Biochemist: This site asks a binder to do two things at once. A greasy strand wants water kept off it, while the helices beside it carry acidic and amide side chains that want polar or charged partners, and a few basic residues sit close by. The target is the very short patch repair endonuclease from Veillonellaceae, a DNA repair enzyme.
Target sequence: MARIRSKDTKSEIWLRKKLFAKGYRYRKNVKNVKGHPDAWFSRYNIALFIHGCFWHRHKGGRYAYMPKSRIEFWTDKFQKNVERDQTVRNELEAARIKMLIIWECMIKQMMRQEQYSDEVLNQIEDFL
The binder is an antibody Fv, with each chain numbered straight through from its first residue.
Starting heavy and light chains: VH: QVQLVQSGAEVKKPGSSVKVSCKASGGLFKFYKISWVRQAPGQGLEWMGGIGIRIVATNYAQKFQGRVTITADESSAYMELSSLRSEDTAVYYCATGAYKEKTRAFAYWGQGTLVTVSS VL: DIQMTQSPSTLSASVGDRVTITCRASQNMGNKNAWYQQKPGKAPNLLIYKQSKLGTGVPSRFSGSGSGTEFTLTISSLQPDDLATYYCQQRRNRWTFGQGTKVEVK

Predicted complex (target, then binder):
Amino acid sequence: MARIRSKDTKSEIWLRKKLFAKGYRYRKNVKNVKGHPDAWFSRYNIALFIHGCFWHRHKGGRYAYMPKSRIEFWTDKFQKNVERDQTVRNELEAARIKMLIIWECMIKQMMRQEQYSDEVLNQIEDFL
Amino acid sequence: QVQLVQSGAEVKKPGSSVKVSCKASGGLFKFYKISWVRQAPGQGLEWMGGIGIRIVATNYAQKFQGRVTITADESSAYMELSSLRSEDTAVYYCATGAYKEKTRAFAYWGQGTLVTVSS
Amino acid sequence: DIQMTQSPSTLSASVGDRVTITCRASQNMGNKNAWYQQKPGKAPNLLIYKQSKLGTGVPSRFSGSGSGTEFTLTISSLQPDDLATYYCQQRRNRWTFGQGTKVEVK
Repeated sequence: MARIRSKDTKSEIWLRKKLFAKGYRYRKNVKNVKGHPDAWFSRYNIALFIHGCFWHRHKGGRYAYMPKSRIEFWTDKFQKNVERDQTVRNELEAARIKMLIIWECMIKQMMRQEQYSDEVLNQIEDFL
Repeated sequence: QVQLVQSGAEVKKPGSSVKVSCKASGGLFKFYKISWVRQAPGQGLEWMGGIGIRIVATNYAQKFQGRVTITADESSAYMELSSLRSEDTAVYYCATGAYKEKTRAFAYWGQGTLVTVSS
Repeated sequence: DIQMTQSPSTLSASVGDRVTITCRASQNMGNKNAWYQQKPGKAPNLLIYKQSKLGTGVPSRFSGSGSGTEFTLTISSLQPDDLATYYCQQRRNRWTFGQGTKVEVK
């Protein structure tokens, strides 16, 4: 099932503007690439995914907690999301499309801390 | 203080696959990217690919695209090379840089793993 | 991929000599280079990165210079311990190595 969004988040807009300012060109919300990436960099053959830490279970992220009630319900939902993420990775790798994942909590920290932002942007450029 | 310990030497037949591991004491999270570099006997260094740790991404050298798969868990990175040929006989290294030194150059190297491909 | 070409491929020099190894890139690398030393039977060691920054514990007789498409490694006074093969690397995209320069001490 495609990810449902009515608006781009503040974090997503901020990151895209930073990458655009550095000269990287992309199409957003492309549906014809497996997994419906948040940005498609056709020049580099890279699919960018911005993952929410809660739903995509970013280990070590501050938002990837386990809700205290209805544990069985939430365990099943999280496992299905992790399995879908792995399926998308496998399909993109088979198609020789590079997958780049950036966690939303990382973007939020980039927005607060310039040194952290510079370091993460440098790491992104290692793959572009 | 950083130690990268690789799995032991392997002897493989042509057409098979090999999977080499690289374990970091204290886990992988302190590194930018774990890369794999090989060196055939008497030859130079050849970068094969790498996997980002905090930013999850893989990148492969064009020569190995389609034959190499690089993965990682919390403590170890893995390199799997398929459809082995005698030309794949080499020492395989994992290499990386850490956030503390603020360098992505290869400041840390594993000890190397000899893979011999023979009939 | 960016091609890296080292010269010379082999170099023989006396103790105390100034030694220079050159690496040329097929495309502009900015400052995204590195130099490594490898002794026989050992893993490589980082010498230089970001044009001229010394790796941890690297003697000050090693220095790096250059930018863009041409980079040099200089050993100001060659020592017997510097017998090794030296590799340049680009780190801009798909991190290719030069073919190596074997340094022999007379």

Structural biologist: Every structure and every outcome here is computed by a prediction model, not measured, so real binding may differ. At the start, heavy-chain Ile55, Val56 and Ala57 cover the target strand around Leu100 to Ile102, while heavy-chain Tyr32, Tyr99 and Arg104 face the helices.

Biochemist: The first step makes two heavy-chain changes, Y32R and R104K. Tyr32 hydrogen-bonds to the target's Glu119 and lies against Glu119 and Gln123. Arg104 touches Asn122 and forms a salt bridge with Asp126. Both replacements are basic, facing acids. What happens?

Structural biologist: Predicted binding is much weaker, so the starting design remains the running best. The model can't place the new side chains reliably. Arginine could still answer Glu119's charge but gives up tyrosine's aromatic ring, which may matter; the pair doesn't show which change does the harm.

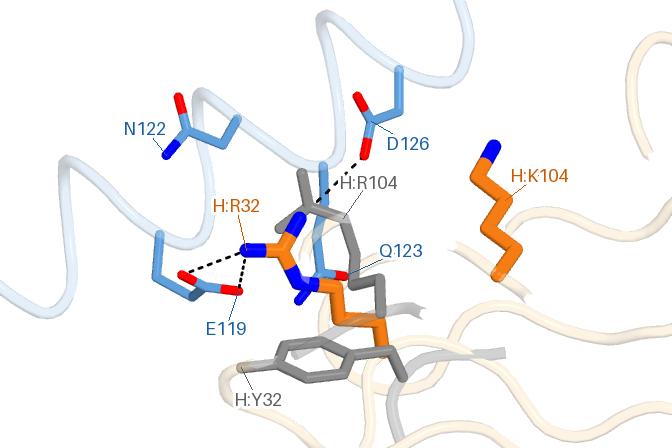
Heavy-chain Y32R and R104K, with the old side chains in gray, the new ones in orange, and the target's Glu119, Asn122, Gln123 and Asp126 in blue. Throughout, dashed lines are the polar contacts of just the one model drawn; the description keeps to bonds found in a majority of the models.

Biochemist: Next come heavy-chain G52A and light-chain W95V. Gly52 only grazes the target's Phe127, and Trp95 only grazes Asp126. One side chain grows slightly and the other shrinks a lot.

Structural biologist: Predicted affinity is far lower, and neither change is kept. No dependable placement emerges for either new residue. The original contacts are too slight to explain so large a drop, and the two effects can't be separated.

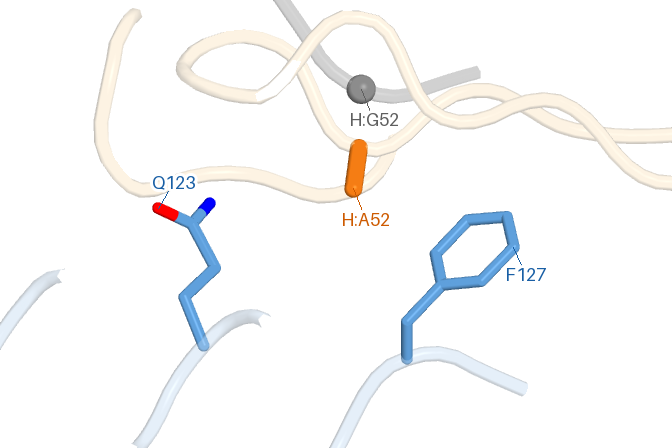
Heavy-chain G52A beside the target's Gln123 and Phe127.

Biochemist: Now a single heavy-chain change, K33Q. Lys33 rests against the target's Phe127. Glutamine is shorter and carries no charge.

Structural biologist: Predicted binding is stronger, and K33Q joins the running best. Gln33 makes only marginal contact with Phe127. Elsewhere, heavy-chain Asn59 gains a hydrogen bond to the target's Lys98 and heavy-chain Glu74 reaches Lys59, while heavy-chain Tyr99 loses its contact with Glu119. A likely reason is that a neutral side chain sits more easily beside an aromatic ring than a charged one with no acid to pair with.

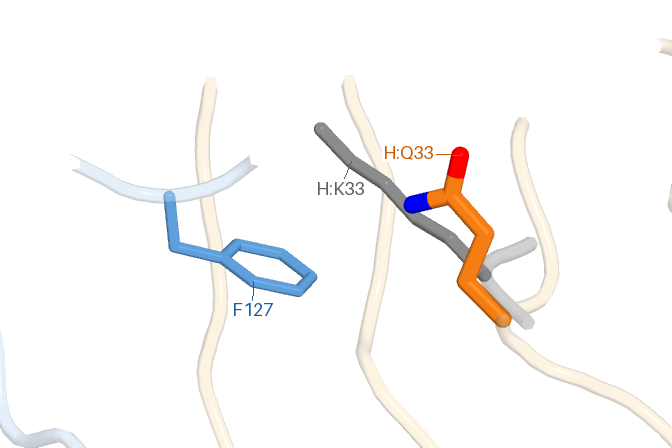
Heavy-chain K33Q beside the target's Phe127.

Biochemist: With Gln33 in place, the next step pairs heavy-chain R54Y and I55M. Arg54 lies on the target's Met106. Ile55 nestles against Leu100, Val120 and Gln123. Both new residues could suit a greasy surface.

Structural biologist: Predicted affinity is lower, so neither is adopted. Tyr54 still covers Met106, and Met55 touches Leu100, Ile102, Gln123 and Ile124, with a backbone-to-backbone hydrogen bond to Ile101. But the pose shifts. Heavy-chain Phe31 and Gln33 pick up contacts on the helices, while Tyr32 loses its hold on Glu119 and Gln123. That loss may contribute, though the contacts don't settle the matter.

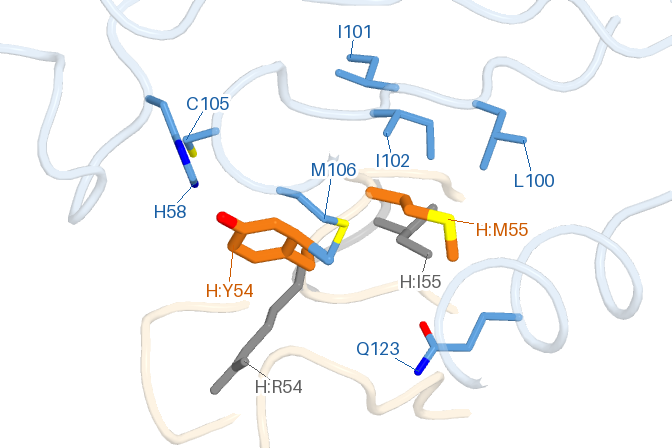
Heavy-chain R54Y and I55M, with the target's His58, Leu100, Ile101, Ile102, Cys105, Met106 and Gln123.

Biochemist: Then heavy-chain Q33R with I55L. Gln33 barely reaches Phe127, and Ile55 has the contacts just described. One change restores a positive charge; the other swaps one greasy residue for its isomer.

Structural biologist: The pair is predicted to bind more weakly, and the running best stands. The modelled position of both residues is too uncertain to read contacts from. Returning a positive charge near Phe127 may be unhelpful, but this step alone can't separate it from the change at 55.

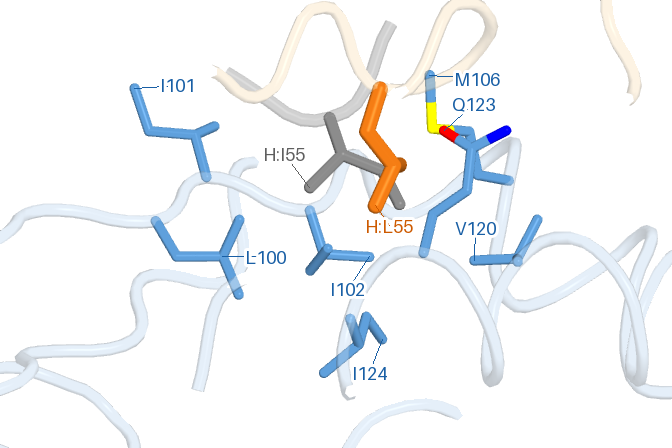
Heavy-chain I55L, with the target's Leu100, Ile101, Ile102, Met106, Val120, Gln123 and Ile124.

Biochemist: The next step tries heavy-chain I55F and Y99K. Ile55 still sits against Leu100, Val120 and Gln123. Tyr99 hydrogen-bonds to Gln123 and lies against it. So an aromatic ring arrives at one position and leaves the other.

Structural biologist: Predicted binding is much weaker, and both changes are dropped. No trustworthy arrangement is found for either. Phenylalanine is greasy but bulkier than isoleucine, so size could be a problem at 55; losing the tyrosine could equally be responsible.

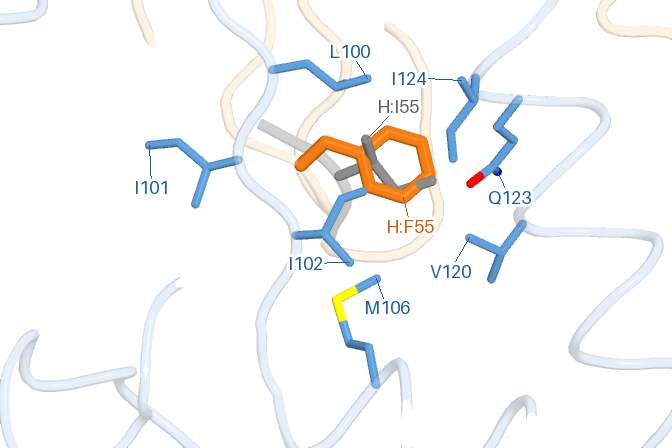
Heavy-chain I55F, with the target's Leu100, Ile101, Ile102, Met106, Val120, Gln123 and Ile124.

Biochemist: What about heavy-chain I55L by itself? The same contacts with Leu100, Val120 and Gln123 are at stake.

Structural biologist: Predicted affinity is lower, and Ile55 stays. So this change is enough by itself to weaken the prediction in this background. The new contacts can't be read with confidence. Leucine matches isoleucine in size and greasiness, which leaves its different shape as the likeliest cause.

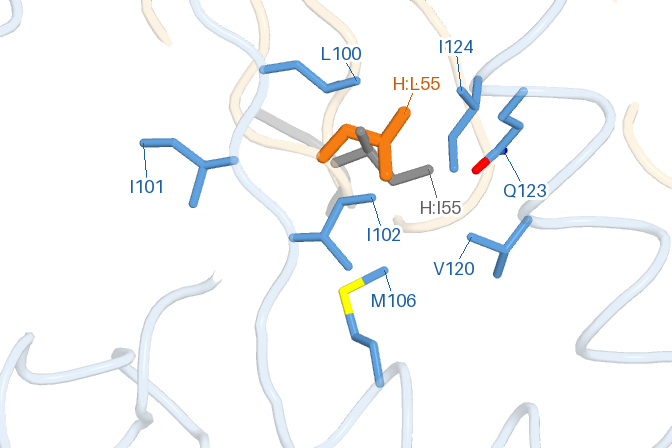
Heavy-chain I55L on its own, with the target's Leu100, Ile101, Ile102, Met106, Val120, Gln123 and Ile124.

Biochemist: A four-part step follows: heavy-chain Y32R, G50F and I55A, plus light-chain R92K. Tyr32 holds Glu119 and Gln123, and Ile55 covers Leu100, Val120 and Gln123. Gly50 grazes Phe127, and light-chain Arg92 grazes Glu125.

Structural biologist: Predicted binding is far weaker, and none of the four is carried forward. The model commits to no placement for them. Alanine leaves much less greasy surface at 55, which may hurt, but the step can't assign blame.

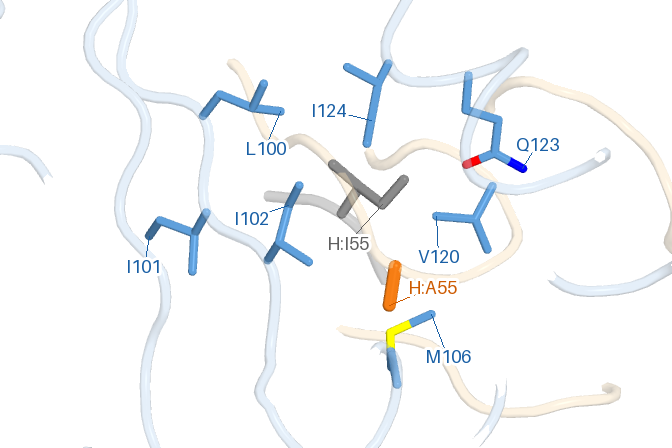
Heavy-chain I55A, with the target's Leu100, Ile101, Ile102, Met106, Val120, Gln123 and Ile124.

Biochemist: Now heavy-chain V56E alone. Val56 lies against the target's Ile101 and shares a backbone-to-backbone hydrogen bond with it. An acid here looks like a bold swap on a greasy strand.

Structural biologist: Predicted affinity is essentially unchanged, so the running best keeps Val56. Glu56 has no lasting contact with the target, and the pose moves. Tyr32 lets go of Glu119 and Gln123, while Phe31 settles against Glu119 and the backbones of Lys30 and Phe31 hydrogen-bond to Gln123. These gains may offset the losses.

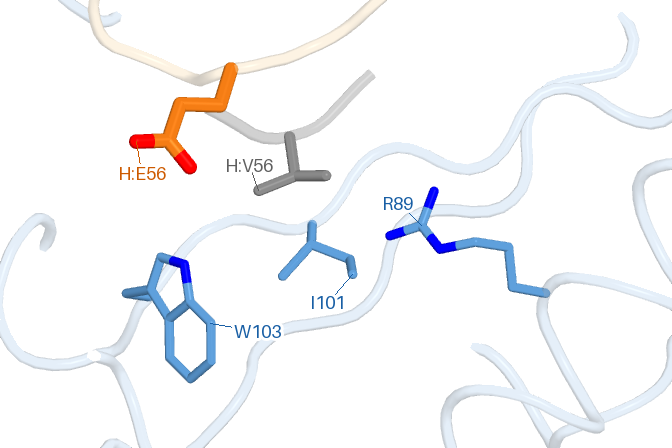
Heavy-chain V56E, with the target's Arg89, Ile101 and Trp103.

Biochemist: Another group: heavy-chain I55N, A57R and R104E, with light-chain R94I. Ile55 covers Leu100, Val120 and Gln123, and Ala57 touches Leu100 and Phe127. Arg104 bridges to Glu119 and Asp126 and also touches Asn122. Light-chain Arg94 sits near Lys98, a like charge.

Structural biologist: Predicted binding is much weaker, and the whole group is set aside. None of the new residues has a reliable position. Glutamate at 104 would bring a negative charge towards two acids, a plausible source of repulsion, though the other changes may share the blame.

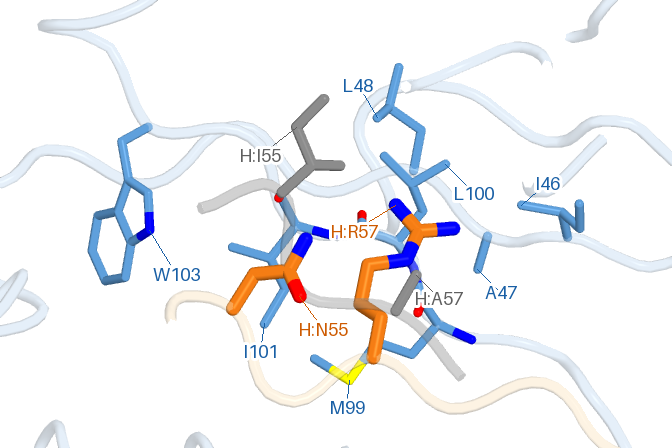
Heavy-chain I55N and A57R, the variant laid onto the earlier design's pose, with the target's Ile46, Ala47, Leu48, Met99, Leu100, Ile101 and Trp103.

Biochemist: Then heavy-chain I55Y, V56L and A57L, with light-chain N93G. The three heavy-chain residues line the strand: Ile55 on Leu100, with Val120 and Gln123 beyond it, Val56 on Ile101, and Ala57 on Leu100 and Phe127. Light-chain Asn93 skims Asp126 and Leu128. Does more bulk help?

Structural biologist: Predicted affinity is far lower, and the running best is untouched. The new side chains can't be placed with any certainty. Three larger residues side by side may crowd the strand, but no single one can be faulted.

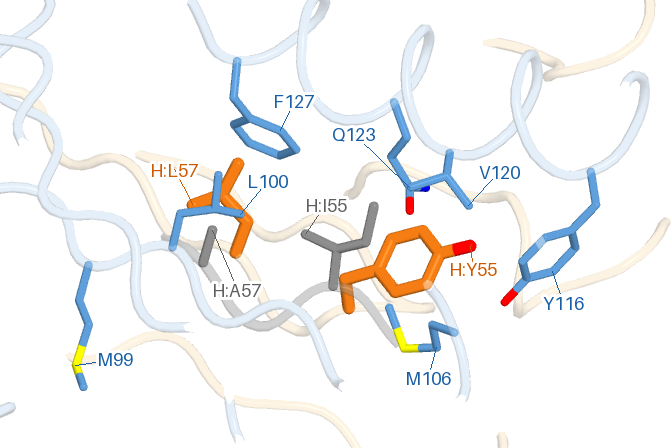
Heavy-chain I55Y and A57L, with the target's Met99, Leu100, Met106, Tyr116, Val120, Gln123 and Phe127.

Biochemist: Next, V56E returns, now with R54L, both in the heavy chain. Arg54 covers Met106, and Val56 holds Ile101.

Structural biologist: Predicted binding is stronger, and both changes join K33Q in the running best. Leu54 lies against Tyr116, Glu119 and Val120, and its backbone hydrogen-bonds to Gln123. Glu56 again finds no stable partner. Phe31 reaches Tyr116 and the backbone of Ile55 bonds to Gln123, while Tyr32 loses its contacts. Since V56E alone is neutral, R54L probably matters, perhaps because leucine suits greasy neighbors better than a charged arginine. It isn't tested alone, however.

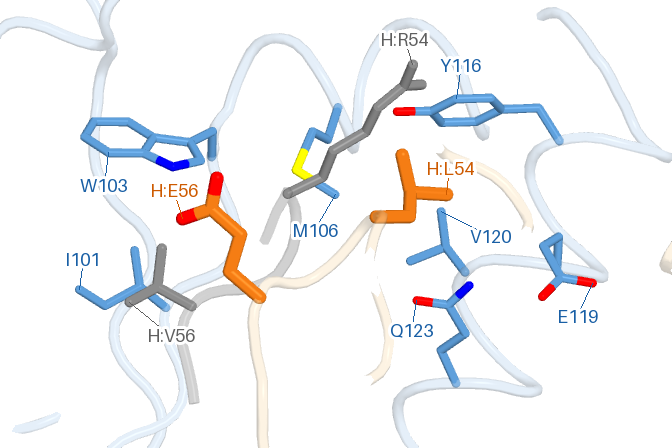
Heavy-chain R54L and V56E, with the target's Ile101, Trp103, Met106, Tyr116, Glu119, Val120 and Gln123.

Biochemist: In that background, heavy-chain F31N. Phe31 rests on Tyr116 and Glu119, so a polar residue replaces an aromatic one.

Structural biologist: The prediction barely moves, and Phe31 is retained. Asn31 keeps Glu119 but loses Tyr116. The aromatic contact therefore seems to add little here.

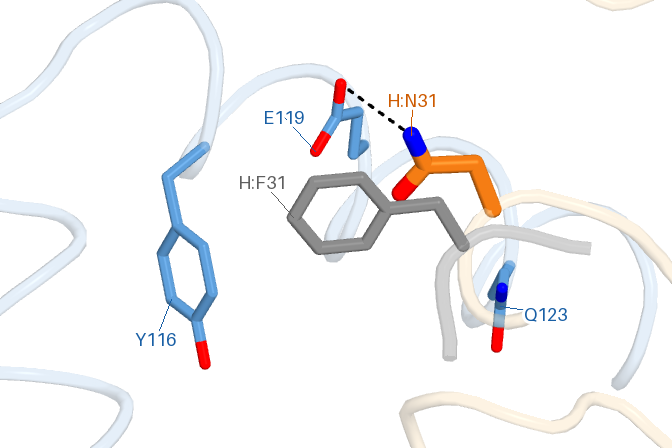
Heavy-chain F31N, with the target's Tyr116, Glu119 and Gln123.

Biochemist: Four heavy-chain changes together: A57W, N59I, Y99T and R104N. Ala57 touches Phe127, Asn59 hydrogen-bonds to Lys98, Tyr99 brushes Gln115 and Glu119, and Arg104 touches Asn122 and bridges to Asp126.

Structural biologist: Predicted affinity is lower, and all four are left out. Trp57 stays on Phe127, Ile59 lies against Lys98 and Phe127, and Thr99 just grazes Glu119. Asn104 only skims Asp126; being neutral, it can't keep the salt bridge, a likely part of the loss. Light-chain Lys32 also loses its salt bridge with Glu125, and light-chain Trp95 its contact with Asp126.

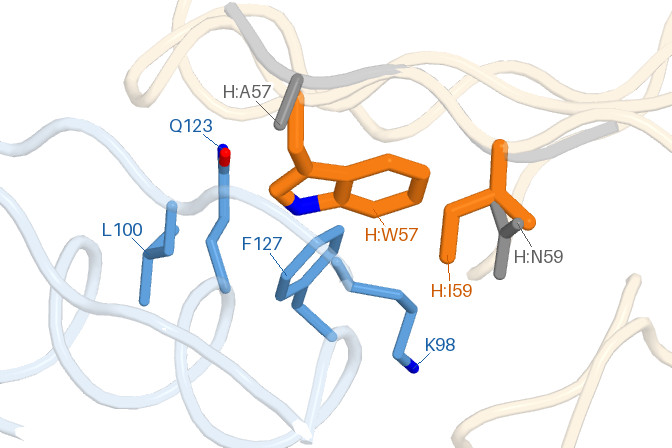
Heavy-chain A57W and N59I, the old binder laid onto the new pose, with the target's Lys98, Leu100, Gln123 and Phe127.

Biochemist: Another heavy-chain set: G52I, I55L, T58I and T103R. Gly52 brushes Gln123. Ile55 covers Ile102, Gln123 and Ile124, with a backbone hydrogen bond to Gln123. Thr58 skims Lys98 and Phe127, and Thr103 has no settled contact.

Structural biologist: Predicted binding is stronger, and all four enter the running best. Ile52 lies on Gln123 and Phe127. Leu55 touches Gln123 and Ile124 and bonds backbone-to-backbone with Ile101. Ile58 remains peripheral. Arg103 forms a salt bridge with Asp126, a natural charge match that may help. Glu56 now hydrogen-bonds to Trp103, though Leu54 loses Tyr116 and light-chain Lys32 loses Glu125. No one change can claim the gain.

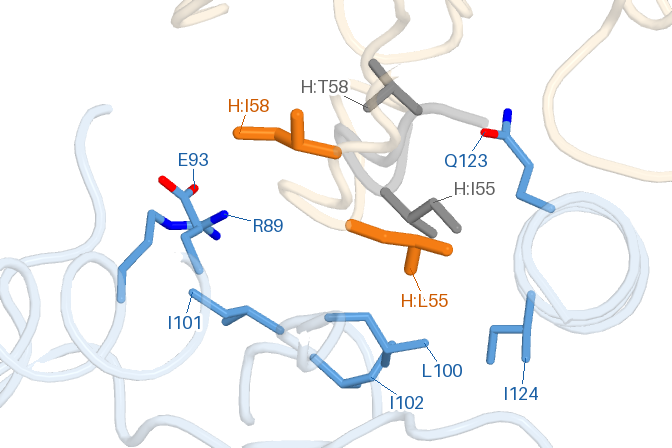
Heavy-chain I55L and T58I, with the target's Arg89, Glu93, Leu100, Ile101, Ile102, Gln123 and Ile124.

Biochemist: Which design ends up best?

Structural biologist: That last one, with heavy-chain K33Q, G52I, R54L, I55L, V56E, T58I and T103R. Its predicted affinity is far higher than the starting design's, and the model is moderately confident in its interface.
Final heavy and light chains: VH: QVQLVQSGAEVKKPGSSVKVSCKASGGLFKFYQISWVRQAPGQGLEWMGGIIILLEAINYAQKFQGRVTITADESSAYMELSSLRSEDTAVYYCATGAYKEKRRAFAYWGQGTLVTVSS VL: DIQMTQSPSTLSASVGDRVTITCRASQNMGNKNAWYQQKPGKAPNLLIYKQSKLGTGVPSRFSGSGSGTEFTLTISSLQPDDLATYYCQQRRNRWTFGQGTKVEVK

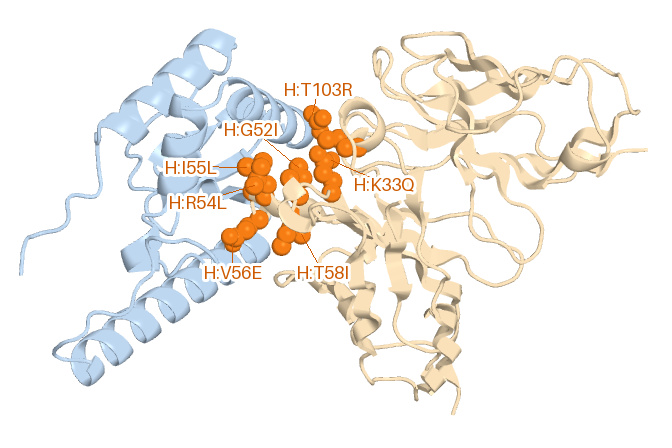
The whole final complex, with the target in pale blue, the binder in pale orange, and the side chains that differ from the start as orange spheres.

Biochemist: So what does this target want from a binder?

Structural biologist: The predictions favor a greasy second heavy-chain loop with charge placed at its edges. Position 55 wants a mid-sized aliphatic residue. Leucine is weaker than isoleucine early on but accepted later among other changes, so the choice depends on background. Alanine, asparagine, phenylalanine and tyrosine there appear only in losing groups. Leucine at 54 looks good beside Met106 and Val120, and small Ala57 is best left alone, since every group that replaces it loses.

Biochemist: And the polar positions?

Structural biologist: Neutral glutamine at 33 is the clearest single gain, and in the final model it hydrogen-bonds to Gln123 and Asp126. Position 56 tolerates valine or glutamate. Arginines at 103 and 104 suit Asp126; lysine, glutamate and asparagine at 104 all sit in losing groups. Avoid putting an acid near Asp126, and be wary of replacing Tyr32, Tyr99 or light-chain Trp95, though none of those is tested alone.